The starting design is a nanobody (VHH) of 118 residues, and it has no well-defined position on its target, a MqsR family toxin from a type II toxin-antitoxin system of Clostridium. All structures and changes in binding here come from computation, not measurement.

Target sequence: MIDEILKTLLKKVKELTLKKGVILANRDKNVEFLREYGLTDECVKEAILQLTPRNYRKGPEEDRDGYPGYVYVFKSNYLTEDVIYIKIRYNPPDELVFISFHKDNK

Starting nanobody: QWQLVESGGGLVQAGGSLRLSCTASGFTLSTYHTGWYRQTAGNEREWVAFILIDDILLYADSVKGRFTISRDNAKNTVYLQMNSLKPEDTAVYYCAAITPADLSRTHWGQGTPVTVSS

Predicted complex (target, then binder):
């Protein structure tokens, strides 16, 4: 059941990513990470499109700042040797916010 | 303390209908992925239908078009409407809620038996 839930979420996330692109939240960690590794928005998009249930770590959770929707955490090493921390908020039917895309701080 | 309590199981003839209910206490059901599993003797539990927290509905292929899952948030209750029942639907049906912080953790009800006679 867990894989079916995660596949369903990721299918929707990928559809919205293809349709609208990736607009990361304007956070220093996001900007600095992309700059440090020379990553473009297309690189971020490609990493999102490669996510599977194996990348899942946490969620759904309500947003701590009270925004509508549900927060999910993924981790990936598709783009770099370092593990990338990915946090999104999905508010159905079609609102997707990319909150975090930066190096995982263990 | 939180719990899940199923009701609505019983004996029905093939082609008949049943409606299962699962009421949560101690937590808000709509913040969990909620649904139903079923189990026959000697087999592992299999998922049947789920309503996700974003209201996406999932059905196992064996029940698509016959079963409908729904939720009443005011009553903190999830339902499984089972139509066109077949003898192969005979099982113990379990309500399940998957925790929001850890998808590997599932909370279970006690189960409600459903028997479909031919």
């Amino acid at each position: 059941m867990i894989d079916e839930i995660l596949k369903t979420l990721l299918k929707k996330v990928k559809e919205l990513t293809l349709k609208k692109g990736v607009i990361l939240a304007n956070r220093d960690k996001n900007v600095e990470f992309l700059r440090e590794y020379g990553l473009t928005d297309e690189c971020v998009k490609e990493a999102i499109l490669q996510l599977t249930p194996r990348n899942y770590r946490k969620g759904p959770e309500e947003d701590r700042d009270g925004y509508p929707g549900y927060v999910y955490v993924f981790k990936s090493n598709y783009l770099t040797e370092d593990v990338i921390y990915i946090k999104i908020r999905y508010n159905p039917p079609d609102e997707l916010v990319f909150i975090s895309f930066h190096k995982d701080n263990k | 303390q939180w719990q899940l309590v199923e009701s609505g199981g019983g004996l029905v003839q093939a082609g008949g209908s049943l409606r299962l209910s699962c009421t949560a206490s101690g937590f808000t059901l709509s913040t969990y992925h909620t649904g139903w599993y079923r189990q026959t003797a000697g087999n592992e539990r299999e998922w049947v239908a789920f309503i996700l927290i974003d209201d996406i509905l999932l059905y196992a292929d064996s029940v698509k078009g016959r079963f409908t899952i729904s939720r009443d948030n005011a009553k903190n209750t999830v339902y499984l409407q089972m139509n066109s029942l077949k003898p192969e639907d005979t099982a113990v049906y379990y309500c399940a809620a998957i925790t929001p912080a850890d998808l590997s953790r599932t909370h279970w009800g006690q189960g409600t038996p459903v028997t479909v006679s031919s």

Residues are numbered sequentially along each chain, not by an antibody scheme. Every substitution is in the binder, and each variant is built on and compared with the incumbent, the best design so far.

## Variant 1: H33Y/I56S

H33Y puts a larger ring in CDR1, while I56S trades a hydrophobic CDR2 side chain for a small polar one. Neither original residue has contacts that can be assigned. Predicted binding is essentially unchanged, and the starting design stays. The variant cannot be placed reliably either, so it offers no structural lesson.

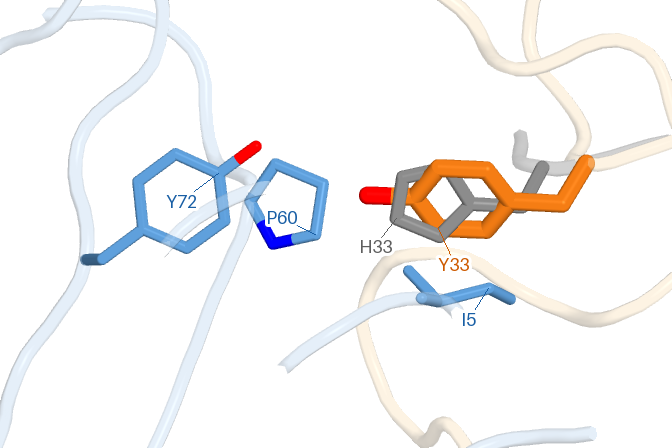
H33Y is shown with target residues I5, P60 and Y72, with the old side chain gray, the new one orange and the target's residues blue. Only one of the repeated predictions is pictured each time, with dashes for its possible hydrogen bonds; the text counts only contacts that most of the models share.

## Variant 2: H33N/A101M

H33N replaces the ring with a compact amide, and A101M lengthens a CDR3 side chain, again with no earlier contacts to go on. The result is a predicted gain, and this pair enters the incumbent. The nanobody now takes a definite position, with N33 against the target's I5 and M101 against the target's E61. Better fit at 33, longer reach at 101, or both could be responsible.

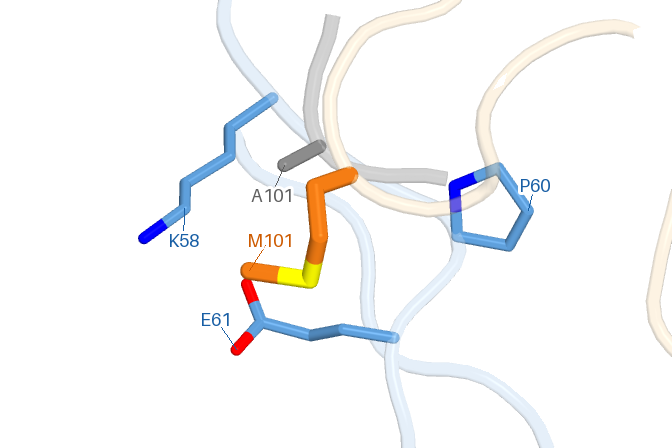
A101M is shown with target residues K58, P60 and E61.

## Variant 3: T31K/I53L

T31K adds a positive charge at a CDR1 position with no lasting target contact. I53L moves the branch point of a CDR2 residue that rests on the target's P60 and Y70 and has a backbone hydrogen bond to that tyrosine. The variant is about level by the score, so neither substitution is kept. K31 finds no steady partner, and L53 retains the packing without the hydrogen bond, which suggests that bond is dispensable.

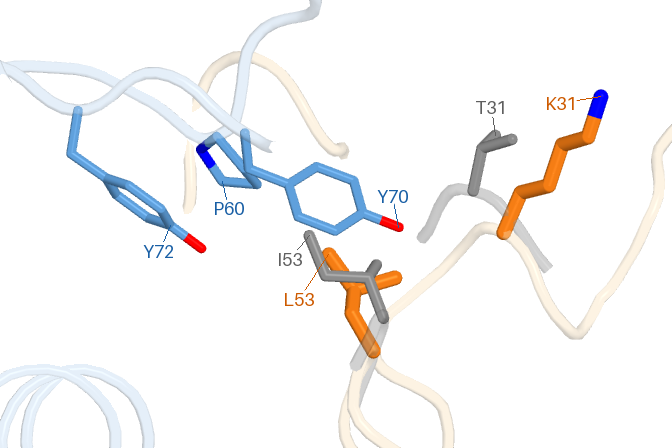
T31K/I53L is shown with target residues P60, Y70 and Y72.

## Variant 4: N33H/I56S

N33H restores histidine where asparagine meets the target's I5, and I56S shrinks the side chain lying against the target's T8. Together they are predicted to diminish binding, and the incumbent stands. The nanobody's placement becomes uncertain again. Both substitutions alter contacts with the target's N-terminal helix, so either could be the cause.

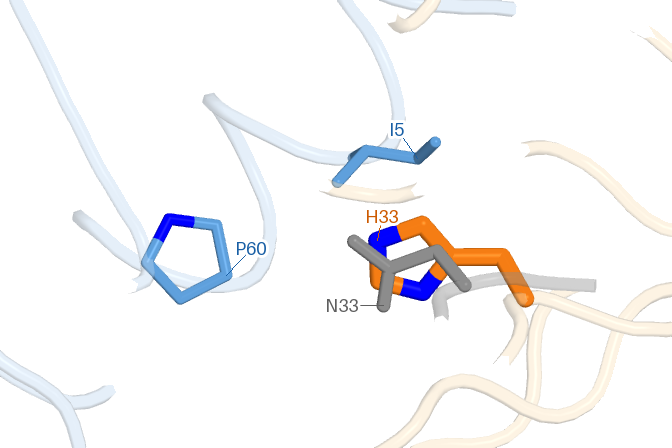
N33H is shown with target residues I5 and P60.

## Variant 5: N33S/S104M

N33S shortens the residue touching the target's I5, while S104M enlarges a CDR3 residue that only grazes the target's I2. A large predicted loss follows, and both are discarded. No dependable binding arrangement emerges. Serine may be too short to reach the helix, or methionine may crowd it.

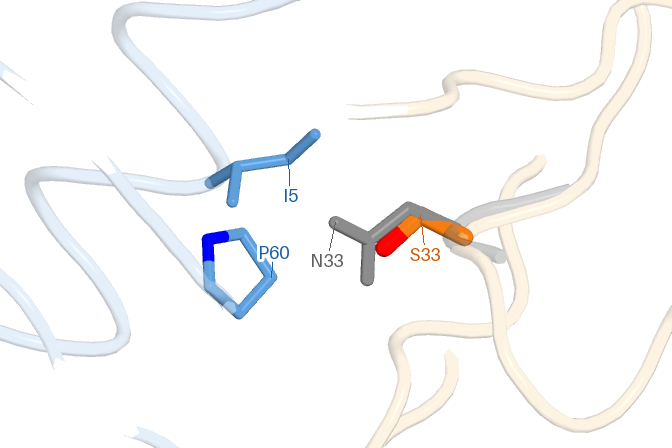
N33S is laid onto the incumbent's pose, with target residues I5 and P60.

## Variant 6: I53F/L103D

I53F brings an aromatic ring to the contact with the target's P60 and Y70. L103D replaces a CDR3 leucine that nestles among the target's I2, I5, L6, Y56 and P60 and makes a backbone hydrogen bond to Y56. This variant is inferior by the score and is dropped. Its position on the target is unresolved. Burying a carboxylate among nonpolar groups is usually costly, making aspartate a plausible cause, although the bulkier ring may contribute.

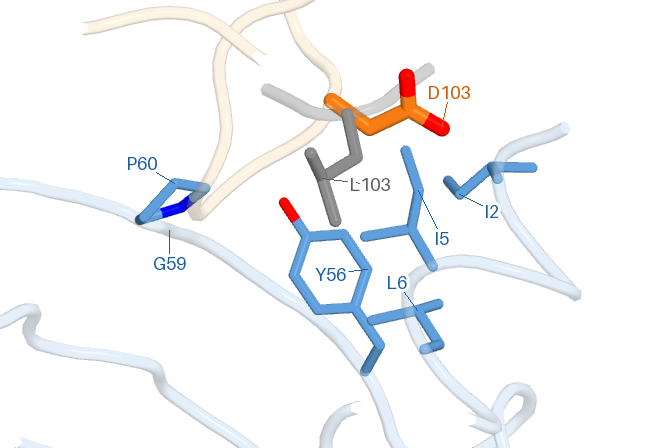
L103D is laid onto the incumbent's pose, among target residues I2, I5, L6, Y56 and P60.

## Variant 7: I53L/P100H

I53L again changes the residue on the target's P60 and Y70, now alongside P100H, which replaces a CDR3 proline brushing the target's G59, P60 and E61. The pair is predicted to boost binding and is carried forward.

L53 keeps its packing but loses the backbone hydrogen bond, and H100 just reaches the target's Y56. The larger changes lie nearby. M101 gains the target's I2, I5 and L6, while I98 leaves the target's M1 and L103 gives up both the target's L6 and its backbone bond to Y56. Since proline restricts the backbone, its removal may let the loop settle methionine against the hydrophobic helix face, though P100H is not tested alone.

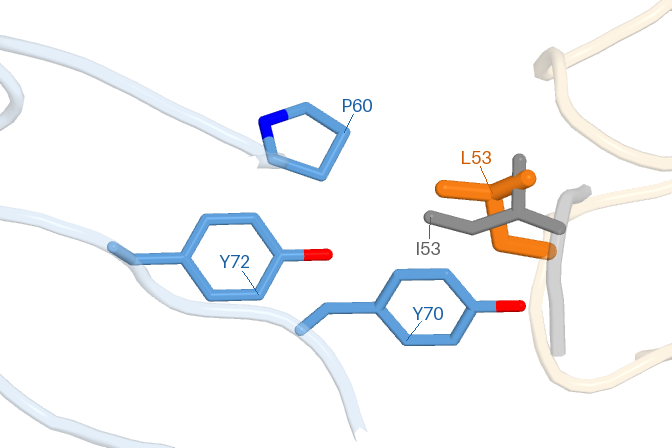
I53L is shown with target residues P60, Y70 and Y72.

## Variant 8: L53V/D54M

L53V shortens the side chain on the target's P60 and Y70, and D54M removes a CDR2 charge beside the target's Y90 and P92. The outcome is a predicted loss, leaving the incumbent in place. Both positions keep their partners, and M54 even adds the target's L9. The contacts do not explain the loss, a reminder that touching more residues need not mean fitting better.

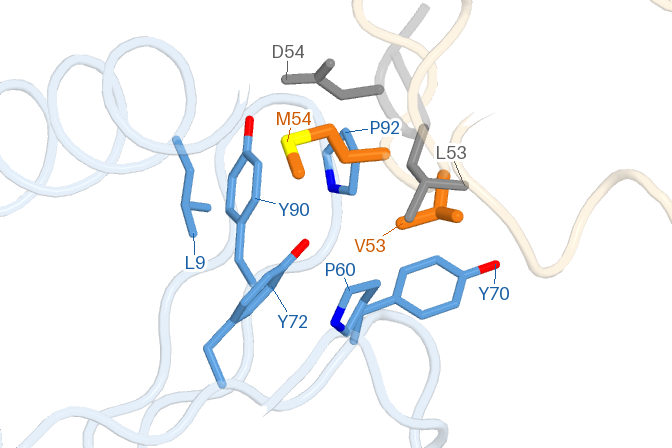
L53V/D54M is shown with target residues L9, P60, Y70, Y90 and P92.

## Variant 9: S104G

S104G removes the side chain of a serine that now has no persistent contact with the target. By the score the variant is far inferior, and it is not retained. The complex no longer has a trustworthy geometry. Glycine allows more backbone conformations, which in this particular sequence may unsettle CDR3.

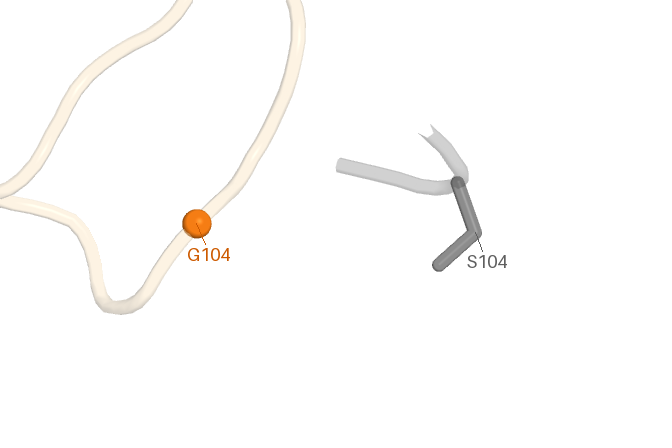
S104G is laid onto the incumbent's pose, with no target residue close enough to draw.

## Variant 10: I56T

I56T changes the CDR2 residue lying against the target's T8. This single substitution gives a predicted gain and joins the incumbent. T56 touches the same partner. Threonine keeps isoleucine's beta branch but is smaller and more polar, which may suit a neighbour that also carries a hydroxyl group.

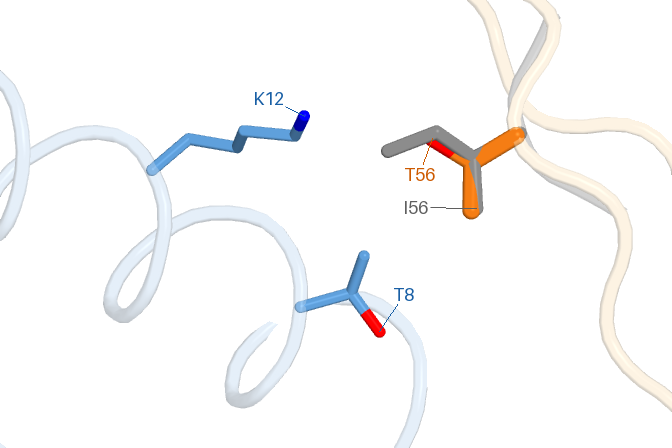
I56T is shown with target residues T8 and K12.

## Variant 11: T31K/S104G

T31K and S104G alter CDR1 and CDR3 at positions where neither residue consistently touches the target. They are predicted to boost binding greatly, and the variant becomes the incumbent.

K31 still has no steady partner, and G104 only skims the target's I2. Elsewhere, D102 gains packing against the target's Y56 and K58 and a backbone hydrogen bond to Y56, while H100 loses such a bond. The binder's Y37 and L103 release the target's M1 and I2, respectively. Glycine may permit a useful rearrangement of CDR3, yet alone it brought a large predicted loss in variant 9. Its effect apparently depends on K31, T56 or both, in a way the contacts do not reveal.

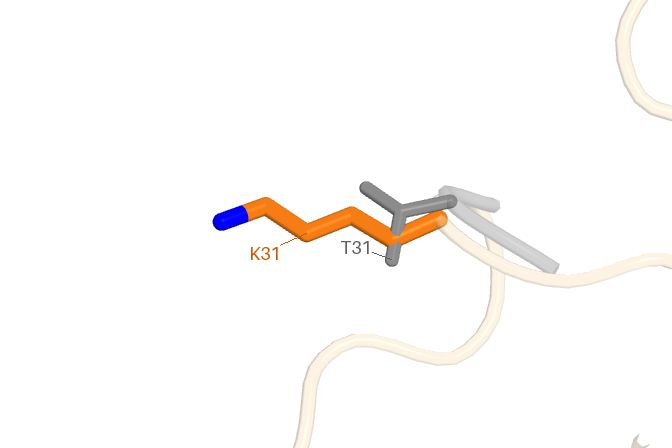
T31K is shown with no target residue close enough to draw.

## Variant 12: L52Q/M101Y

L52Q puts a polar amide where a CDR2 leucine meets the target's I5 and T8. M101Y replaces the methionine lodged among the target's I2, I5, L6, Y56 and P60. The predicted loss is large, and neither is kept. Q52 retains its partners and L58 gains the target's I5, but Y101 merely brushes the target's Y56, G59 and P60, and D102 loses its contacts. A rigid ring probably cannot fit where flexible methionine does, although the polarity at 52 may also cost something.

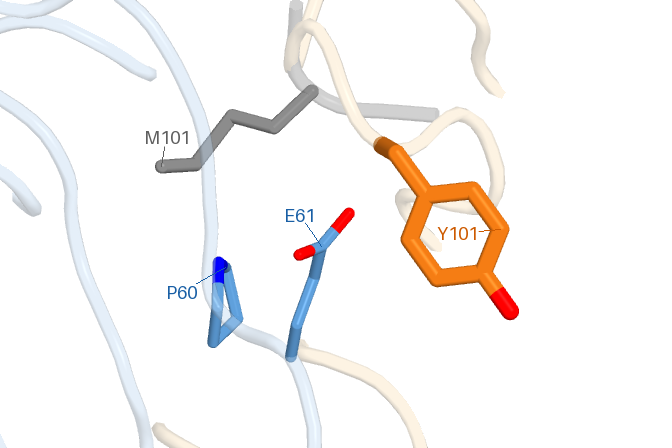
M101Y is shown with target residues P60 and E61, with the old binder laid onto the new pose.

## Variant 13: L52V/L53I

L52V and L53I put beta-branched residues in place of two leucines, the first on the target's I5 and T8, the second on its P60 and Y70. The variant proves inferior by the score, so both leucines stay. V52 loses the target's T8 while I53 keeps its packing, and the binder's T56 and L58 pick up the target's T8 and I5, respectively. Those contacts may not make up for valine's shorter reach.

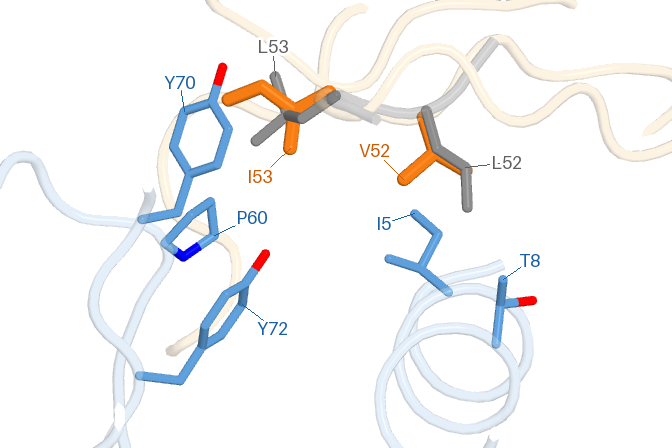
L52V/L53I is shown with target residues I5, T8, P60 and Y70.

## Variant 14: L58F/D102G

L58F enlarges a CDR2 residue on the target's M1 and E4. D102G strips the side chain from the residue that lies against the target's Y56 and K58 and makes a backbone hydrogen bond to Y56. This combination is predicted to diminish binding sharply and is set aside. The nanobody can no longer be positioned with confidence. Crowding at the target's N terminus and a slacker CDR3 are both plausible causes.

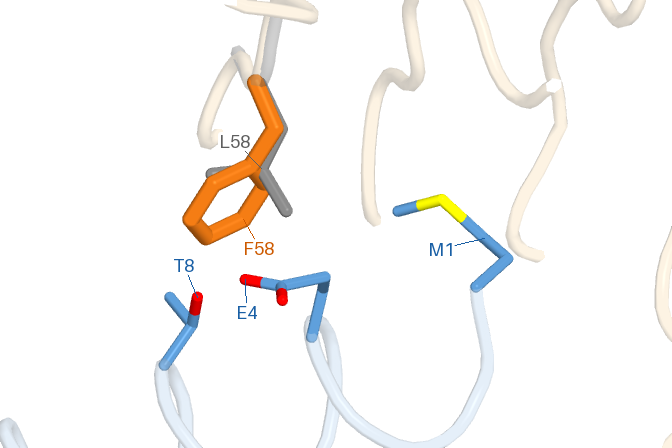
L58F is laid onto the incumbent's pose, with target residues M1, E4 and T8.

## Variant 15: L53M/D102Q

L53M gives an unbranched chain to the residue on the target's P60 and Y70, and D102Q lengthens and neutralizes the one on its Y56 and K58. A predicted loss results, and the incumbent holds. Both positions keep their contacts, and Q102 also touches the target's R57 and hydrogen-bonds to its backbone. I98 gains the target's M1 as L52 loses its T8. Giving up a negative charge near the target's K58 may outweigh the additions, but methionine could also be responsible.

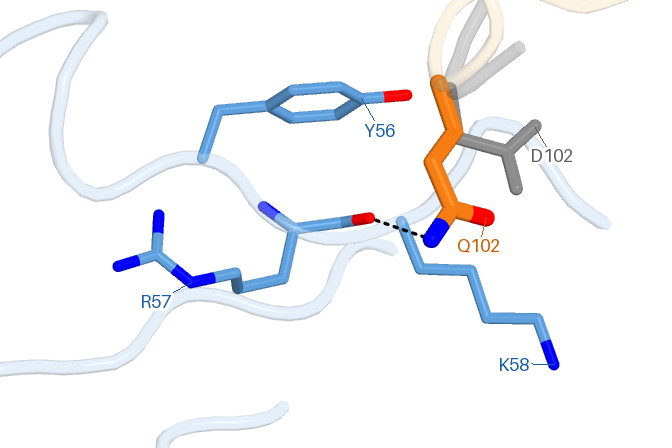
D102Q is shown with target residues Y56, R57 and K58.

## Variant 16: F50Y/L53F

F50Y adds a hydroxyl to the CDR2 ring touching the target's M1, and L53F enlarges the residue on its P60 and Y70. The pair is far inferior by the score and is discarded. Y50 keeps its partner, and F53 extends its contacts to the target's Y72 and P92. Meanwhile, L52 loses the target's T8, and L58 exchanges the target's M1 for I5. Extra bulk at either site may shift CDR2 on the helix.

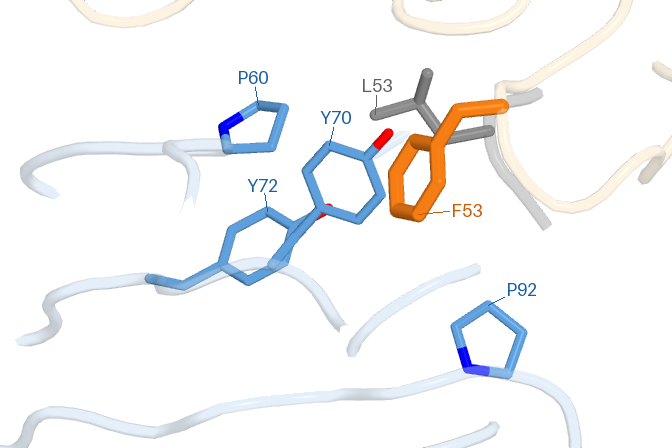
L53F is shown with target residues P60, Y70, Y72 and P92.

## Variant 17: L53Y/G104V

L53Y places a phenol ring at the contact with the target's P60 and Y70, while G104V adds a branched side chain where glycine grazes its I2. The pair brings a large predicted loss, and the incumbent remains. Y53 touches the target's Y70 and P92 and hydrogen-bonds to its Y72, but leaves P60. V104 has no lasting contact, and I98 gains the target's M1 and I2. Lost packing on the proline or a more constrained CDR3 could outweigh the new hydrogen bond.

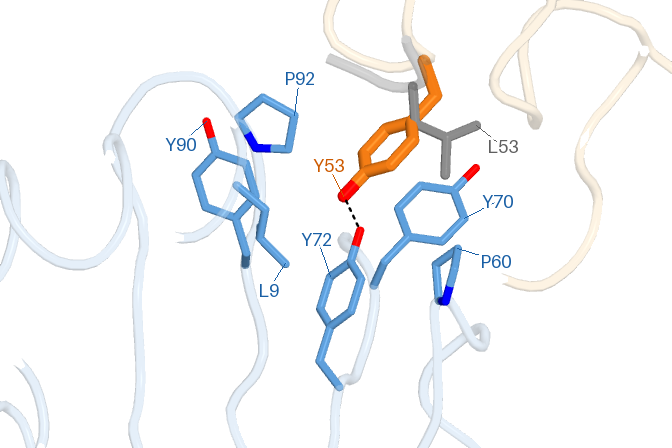
L53Y is shown with target residues P60, Y70, Y72 and P92.

## The final design and what the target favors

The best design is variant 11, which carries T31K/H33N/I53L/I56T/P100H/A101M/S104G. It is far superior to the start by the score, and its interface is predicted with confidence.

Final nanobody: QWQLVESGGGLVQAGGSLRLSCTASGFTLSKYNTGWYRQTAGNEREWVAFILLDDTLLYADSVKGRFTISRDNAKNTVYLQMNSLKPEDTAVYYCAAITHMDLGRTHWGQGTPVTVSS

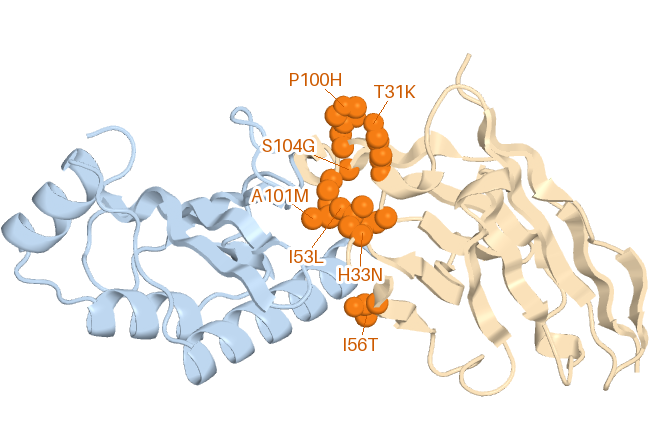
The whole final complex is shown with the target pale blue, the binder pale orange and the side chains that differ from the start as orange spheres.

The predictions favor a mostly hydrophobic cover for the target's N terminus and first helix. The binder's F50 meets the target's M1, its framework W47 and CDR2 L58 meet M1 and E4, and its L52 spans the target's I5 and T8. Compact polar residues suit binder positions 33 and 56, namely asparagine against the target's I5 and threonine near its T8. Of the retained substitutions, only I56T shows a predicted gain on its own.

Across the neighbouring loops and strands, the predictions favor flexible methionine at binder position 101, bridging the target's helix to its Y56 and P60, and leucine at 53, resting on its P60 and Y70. Aspartates are preferred at binder positions 54, beside the target's Y90 and P92, and 102, beside its Y56 and K58. Glycine at binder position 104 is favored only in the design that also has K31 and T56.

The predictions argue against aromatic rings at binder positions 53, 58 and 101, a shorter or polar residue at 52, a charge at 103, and replacement of either aspartate, though each warning rests on paired substitutions. Added contacts and hydrogen bonds repeatedly accompany predicted losses, so this target appears to favor moderately sized side chains that let CDR2 and CDR3 sit against it together.